# Fitting a minibinder to the helical surface of septicolysin

This site on septicolysin poses a mixed chemical problem. A glycine, two threonines, a leucine and a tryptophan lie along one helix among acidic and basic side chains. A binder has to cover the nonpolar surface while accommodating the charges around it.

Target sequence: MKLAEALILRSDLQKRIEQLKNRLRNNVMVQEGEKPSEEPDVLLEELDDCLLELTDIIKRINKTNNATKFNKEWTLADALAERDKLWEKRLVLSHITEAASVKQDRYSRTEIKYISVVNVKELQKQIDKLSKEYRELDTKIQGLNWTIDLI

Starting minibinder, 81 residues: GEYEELKKLLKKAMKNGDFEEALKLFAEQFKALLEELEEDDGGKSEEEEEELEELFEDFSRLVDEFSEFAKKYEEKKRKNQ

Predicted complex (target, then binder):
């Protein structure tokens, strides 16, 4: 099994677990004299089986990420963390840029004047650079995920 | 070049539903991309950088396309069990 196939399986197990949680939630109480549409004990057994499989696949994914060389400096696990940093920084800078660009009619209706203390143009340049770096790193990670075997 | 030839074969394998052939061709496509990126040791013109960037974006789209194909294949495999 390729690492990327394992990531798909993990996602499918997570979705199935959410569906089982909802089915359980709908079947733990009934009107007196009635029966639930699905037996809670059967649903709980299916949930346990899904959780065991999910736990196993998560452990194997983590082992594979830590054992896989991404480049001279990084494991695949390191590359995933660096990708997450790029995304988070871009998101924070985007929020700051939006906050610094508050619509005129919101503050023009007050007696208090506000000015931006950040360089919005420079922030936008950083956002563009981060977006490019994220895309390039993410594409290489996804390509690698399809070429390596799950441990 | 080799990249465009592999891309045609990969899309054909995906259209035919041949997962194992498509996976093999995708791995070759990824290797070809990485080799193009590693030849980046010299001073490149602005045009060469743009061409490499376009190639990278094209591969990113191909990754998305292959991932969707693989997701459908895995779903069909489970239903037949």
């Amino acid at each position: 099994m390729k690492l990327a196939e394992a990531l798909i399986l993990r996602s499918d197990l997570q979705k199935r677990i959410e569906q089982l949680k909802n089915r359980l939630r709908n079947n733990v109480m009934v009107q007196e004299g009635e029966k639930p549409s699905e037996e809670p004990d059967v649903l709980l057994e299916e949930l346990d089986d899904c959780l065991l499989e999910l736990t196993d696949i998560i452990k194997r994914i983590n082992k594979t990420n830590n054992a896989t060389k991404f480049n001279k400096e990084w494991t695949l696990a390191d590359a995933l963390a660096e990708r997450d940093k790029l995304w988070e920084k871009r998101l924070v800078l985007s929020h700051i840029t939006e906050a610094a660009s508050v619509k005129q009619d919101r503050y023009s209706r007050t007696e208090i004047k506000y000015i931006s203390v950040v360089n919005v143009k420079e922030l936008q340049k950083q956002i563009d650079k981060l977006s490019k770096e994220y895309r390039e790193l993410d594409t290489k990670i996804q390509g690698l995920n399809w070429t390596i075997d799950l441990i | 070049g080799e990249y465009e030839e592999l891309k045609k074969l990969l899309k054909k394998a995906m259209k035919n539903g041949d997962f194992e052939e498509a996976l093999k061709l995708f791995a070759e496509q990824f290797k070809a991309l990485l080799e193009e990126l590693e030849e980046d040791d010299g001073g490149k013109s602005e045009e060469e950088e743009e061409e490499l960037e376009e190639l990278f974006e094209d591969f990113s789209r191909l990754v998305d396309e292959f991932s969707e194909f693989a997701k459908k294949y895995e779903e069909k495999k489970r239903k037949n069990q």

All structures here are computed, and every effect on binding is estimated from those models rather than measured. Each step mutates the parent sequence, meaning the best design so far, and is compared with it. Mutated residues always belong to the binder, which meets the target through its helices 2 and 3.

## Step 1: F66M+S67E

On helix 3, F66 rests against target W146 and S67 hydrogen-bonds to it. The pair is predicted to improve binding and enters the parent sequence. M66 stays on W146, while E67 only grazes it and target I8. Binder L23, F59 and K71 gain contacts with target W146, G143 and I8, respectively. Better overall packing may outweigh the hydrogen bonds lost from binder S67 and S60.

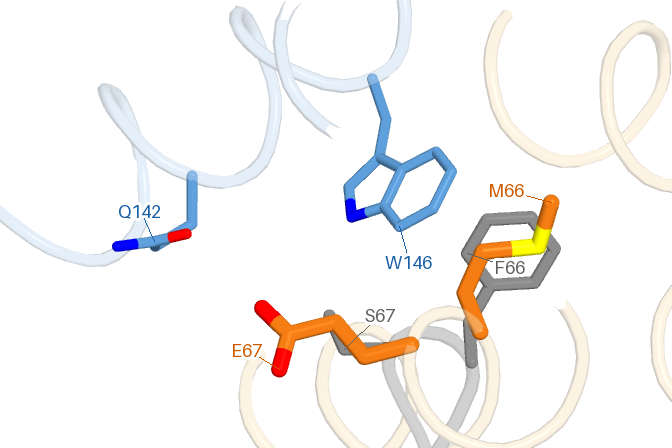
F66M+S67E beside target Q142 and W146, with old side chains gray, new ones orange and target residues blue. In every panel, a dashed line is a polar contact in that particular model; the text follows the consensus of the predictions, so the two can differ.

## Step 2: F30D+E67I

F30, on helix 2, covers target K140, G143, L144 and T147, while E67 skims I8 and W146. Predicted affinity falls sharply, and neither mutation is kept. The binder adopts a different pose, with I67 against target K2, E5 and W146 and no lasting partner for D30. A short carboxylate is probably a poor cover for this largely nonpolar patch.

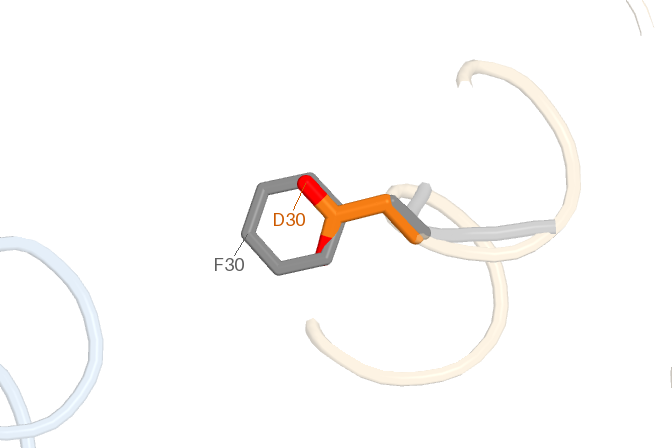
F30D, with the old binder overlaid on the new pose and no target residue near enough to draw.

## Step 3: F30V+F59S+A70I

F30 and helix 3's F59 both meet target G143. F59 also touches target T139, and A70 touches W146. This variant is expected to be a far weaker binder and is dropped. Its placement is too uncertain to read contacts from. Because glycine leaves a hollow on a helix, removing both rings plausibly leaves that space unfilled.

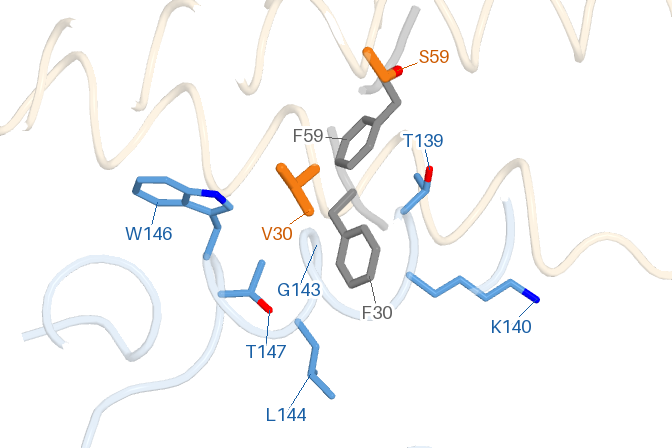
F30V+F59S with target T139, K140, G143, L144, W146 and T147.

## Step 4: F30L+F56L

F30 spans the patch around target G143, and F56, on helix 3, lies over target E136, T139 and K140. The leucines are predicted to be very harmful and are rejected. L30 reaches only target G143 and L144, while L56 meets R135, E136 and T139. Both lose K140, suggesting that hydrophobicity is insufficient without suitable reach and shape.

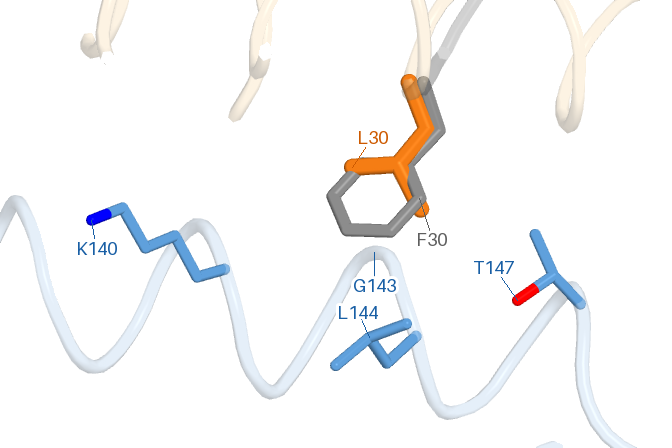
F30L with target K140, G143, L144 and T147.

## Step 5: F19Y+F30Y+E53D

On helix 2, F19 touches target E5 and F30 covers the G143 patch. On helix 3, E53 forms a salt bridge with target K132. Predicted affinity rises, and all three mutations carry forward.

Y19 hydrogen-bonds to target E5, and Y30 to the backbone of target K140, both retaining their ring contacts. D53 keeps the salt bridge but sits near the like charge of target E136. The gain may come from hydroxyls that add polar bonds while the rings stay in place.

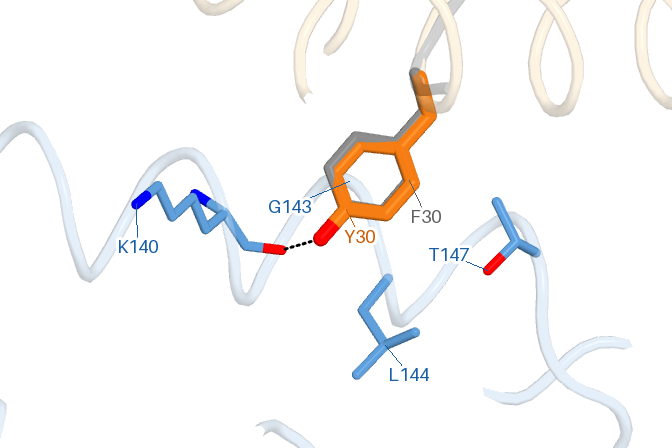
F30Y amid target K140, G143, L144 and T147.

## Step 6: Q29A+L33F+D41K+F56V

Q29 and L33 on helix 2 and D41 in a loop have no persistent target partners, whereas F56 covers target E136, T139 and K140. The combination is predicted to boost binding and becomes the parent sequence.

F33 now reaches target T139, V56 retains E136 and T139, and binder L34 picks up K140. A29 and K41 remain off the interface. Shifting bulk from helix 3 to helix 2 may improve the fit, though no single mutation can be credited.

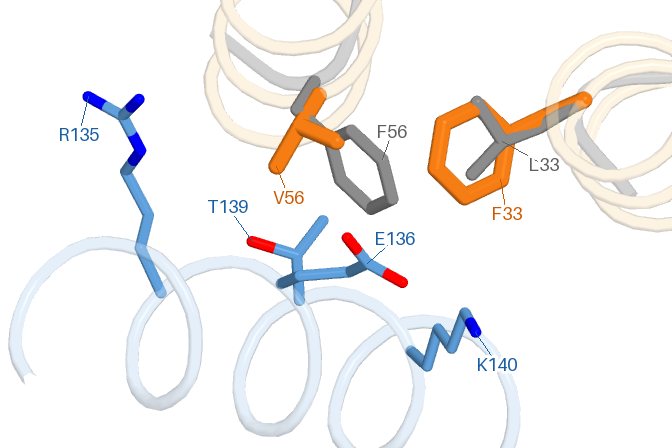
L33F+F56V with target R135, E136, T139 and K140.

## Step 7: D53G+E57D+E67Q

D53 pairs with target K132, E57 brushes R135, and E67 now lies against I8 and W146. The changes are predicted to be harmless but offer no gain, so the parent sequence stands. G53 loses target K132, D57 forms a salt bridge with R135, and Q67 keeps only I8. One salt bridge may replace the other, or both may matter little.

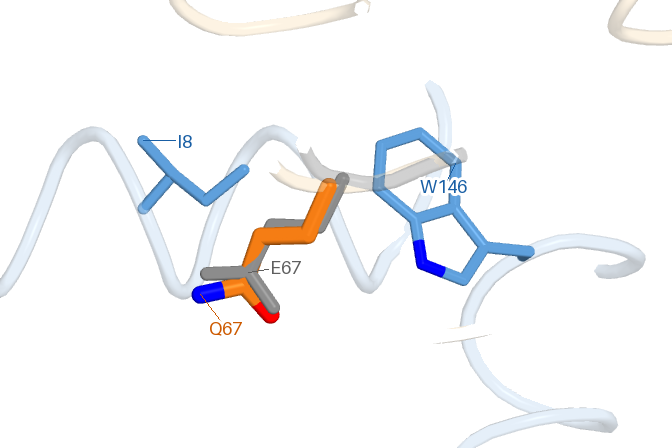
E67Q beside target I8 and W146.

## Step 8: V56E+A70D

V56 sits against target E136 and T139, and A70 against W146. These mutations are predicted to impair binding and are discarded. E56 loses target T139 and lies next to E136, while D70 stays on W146 but near E5. Binder D53 and E74 also approach these target acids, making charge repulsion a likely cause.

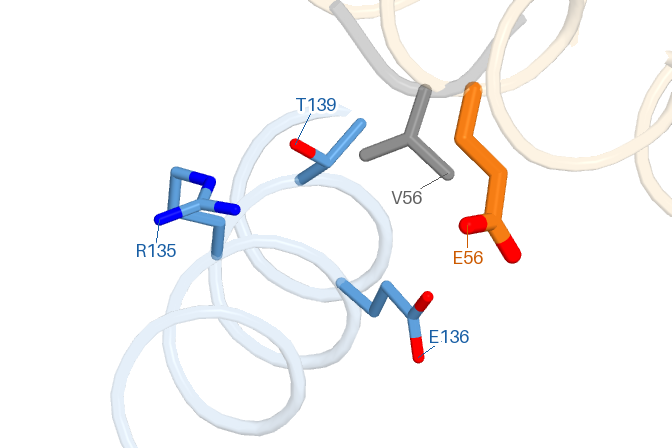
V56E with target R135, E136 and T139.

## Step 9: Y19E+Y30Q+D53N

Y19 and Y30 hydrogen-bond to target E5 and K140, and D53 pairs with K132. Predicted affinity falls, leaving the parent sequence unchanged. E19 faces the like charge of target E5, Q30 touches only G143, and N53 meets K132 without a salt bridge. A new bridge from binder E57 to target R135 apparently cannot offset the lost rings and added repulsion.

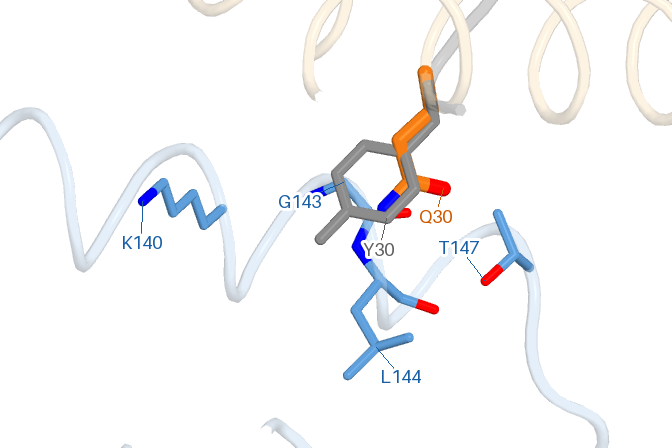
Y30Q with target K140, G143, L144 and T147.

## Step 10: F26L+D53W

F26, on helix 2, touches target G143 and W146, while D53 pairs with K132. Predicted affinity holds about level, and the pair is not adopted. L26 keeps only target W146, W53 leans on K132, and binder E57 bridges to R135. Neither the ring at 26 nor the charge at 53 seems essential.

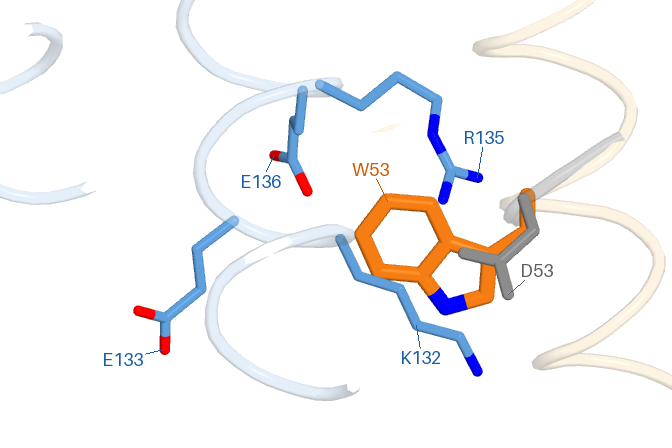
D53W among target K132, E133, R135 and E136.

## Step 11: L23Y+L34A

On helix 2, L23 contacts target K2 and W146, and L34 contacts K140. The result is expected to be a weaker binder and is set aside. Y23 adds a hydrogen bond to target E5, but binder Y19 loses its hold there, and A34 falls short of K140. The new bond probably just replaces an old one, leaving the lost packing uncompensated.

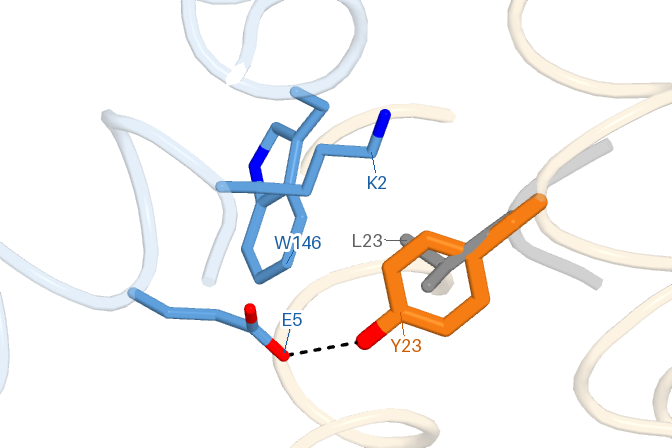
L23Y with target K2, E5 and W146.

## Step 12: Y30Q+E49D+F59Q

Y30 covers the G143 patch, F59 meets target T139 and G143, and helix 3's E49 grazes K132. The set is predicted to diminish binding greatly and is not kept. Q30 retains only target G143, and Q59 makes just glancing contact, although D49 gains a salt bridge with K132. The drop exceeds that of step 9, which shares Y30Q, hinting that F59 matters too.

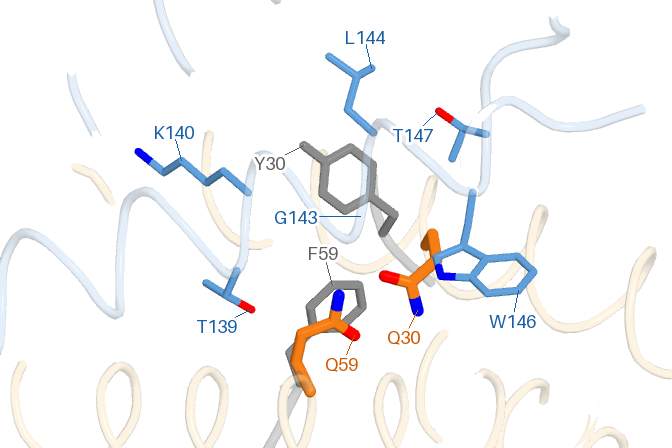
Y30Q+F59Q with target T139, K140, G143, L144, W146 and T147.

## Step 13: V56S+S60P

V56 contacts target E136 and T139, and S60, a turn further along, lightly touches T139. Predicted affinity falls steeply, so the parent sequence stays. P60 meets target T139, but S56 disengages and binder D53 loses K132. Lost nonpolar contact and proline's disruption of helical hydrogen bonding could both contribute.

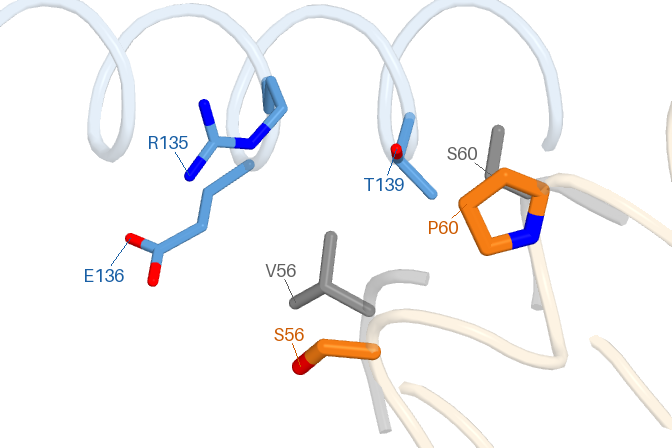
V56S+S60P beside target R135, E136 and T139.

## Step 14: Y19F+L23M+Y30F+F59H

The tyrosines hydrogen-bond to target E5 and K140, L23 touches K2 and W146, and F59 covers T139 and G143. Together the mutations are predicted to be very harmful, and none is retained.

F19 and F30 keep their ring contacts without the hydrogen bonds, M23 trades target K2 for E5, and H59 loses G143. Earlier parent sequences accommodate both phenylalanines, so the smaller, more polar histidine may add to the cost of the missing hydroxyls.

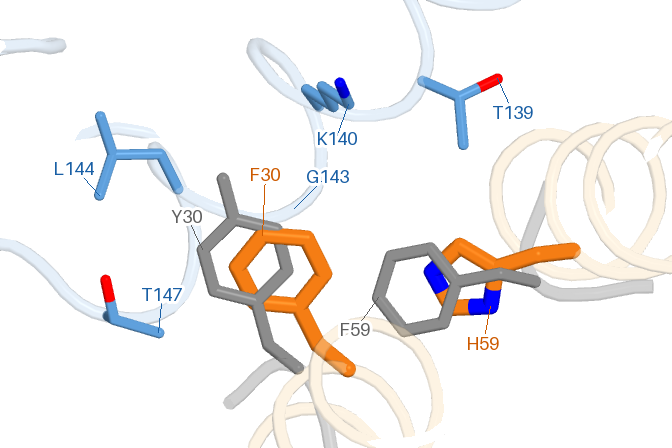
Y30F+F59H with target T139, K140, G143, L144 and T147.

## Step 15: F33W+D53N

F33 touches target T139, and D53 pairs with K132. The mutations are predicted to be harmless, with no advantage to carry forward. W33 extends to target K140 while binder V56 loses T139, and N53 touches K132 without a salt bridge. Position 33 appears to have room for a larger ring.

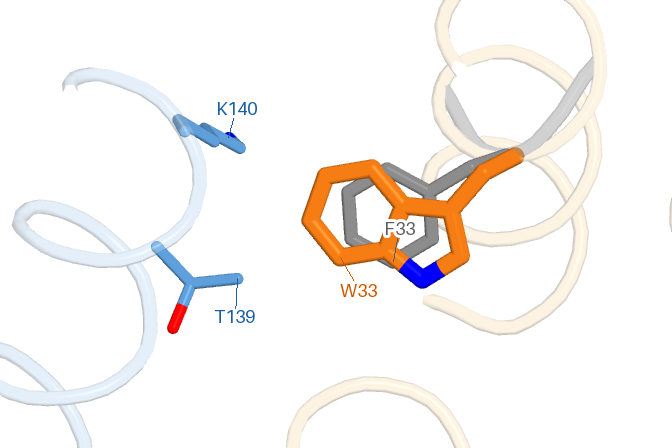
F33W beside target T139 and K140.

## Step 16: Y19R+L23V+E67Q+A70M

Y19 bonds to target E5, while L23, E67 and A70 surround target W146. This set is predicted to impair binding and is dropped. R19 forms a salt bridge with target E5, and M70 touches E5 and W146, but V23 loses W146 and Q67 only skims it. Looser packing around the tryptophan and loss of the Y19 ring may outweigh the new charge pair.

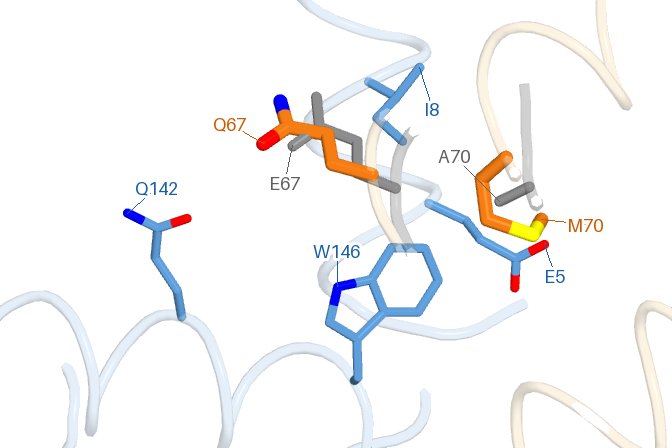
E67Q+A70M with target E5, I8, Q142 and W146.

## Step 17: F33Q+L52M+F59T+M66L

F33 and F59 share target T139, with F59 also on G143. Helix 3's L52 grazes target E136, and M66 rests on W146. A much weaker binder is expected, and the parent sequence is retained.

The pose shifts: Q33 disengages, T59 loses target G143, and binder Y30 no longer lies against K140 and L144. M52 and L66 keep their predecessors' contacts, which points to the two missing rings as the likelier cause.

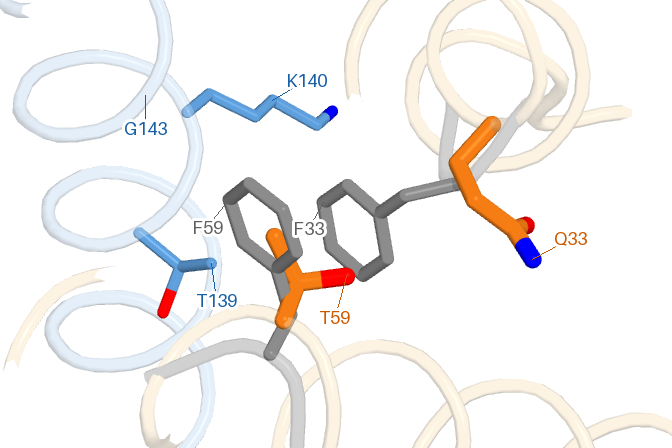
F33Q+F59T with target T139, K140 and G143.

## The resulting design: F19Y+Q29A+F30Y+L33F+D41K+E53D+F56V+F66M+S67E

The best design is that of step 6, which includes the mutations of steps 1 and 5. It is predicted to bind far better than the start, with a confidently modelled interface.

Final sequence: GEYEELKKLLKKAMKNGDYEEALKLFAEAYKAFLEELEEDKGGKSEEEEEELDELVEDFSRLVDEMEEFAKKYEEKKRKNQ

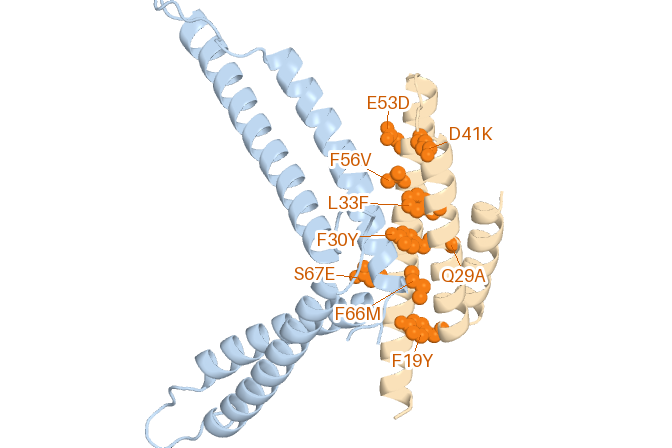
The final complex, with the target pale blue, the binder pale orange and side chains that differ from the start as orange spheres.

The predictions favor large aromatic side chains around target G143: tyrosine at binder position 30, which also bonds to the target K140 backbone, and phenylalanine at 59. Every variant with something other than phenylalanine or tyrosine at either position is predicted to bind more weakly, although each carries other mutations too.

Beside this core, the models favor an aromatic at 33, leucine at 34 and a compact nonpolar residue at 56, covering target E136, T139 and K140. Binder L23, F26, M66 and A70 give target W146 nonpolar surroundings, and Y19 offers target E5 both a ring and a hydrogen bond. Position 53 is permissive, and its salt bridge appears dispensable.

The predictions argue against adding acids at 19, 56 or 70, near target E5 and E136, against proline within helix 3, and against giving up central packing for peripheral salt bridges.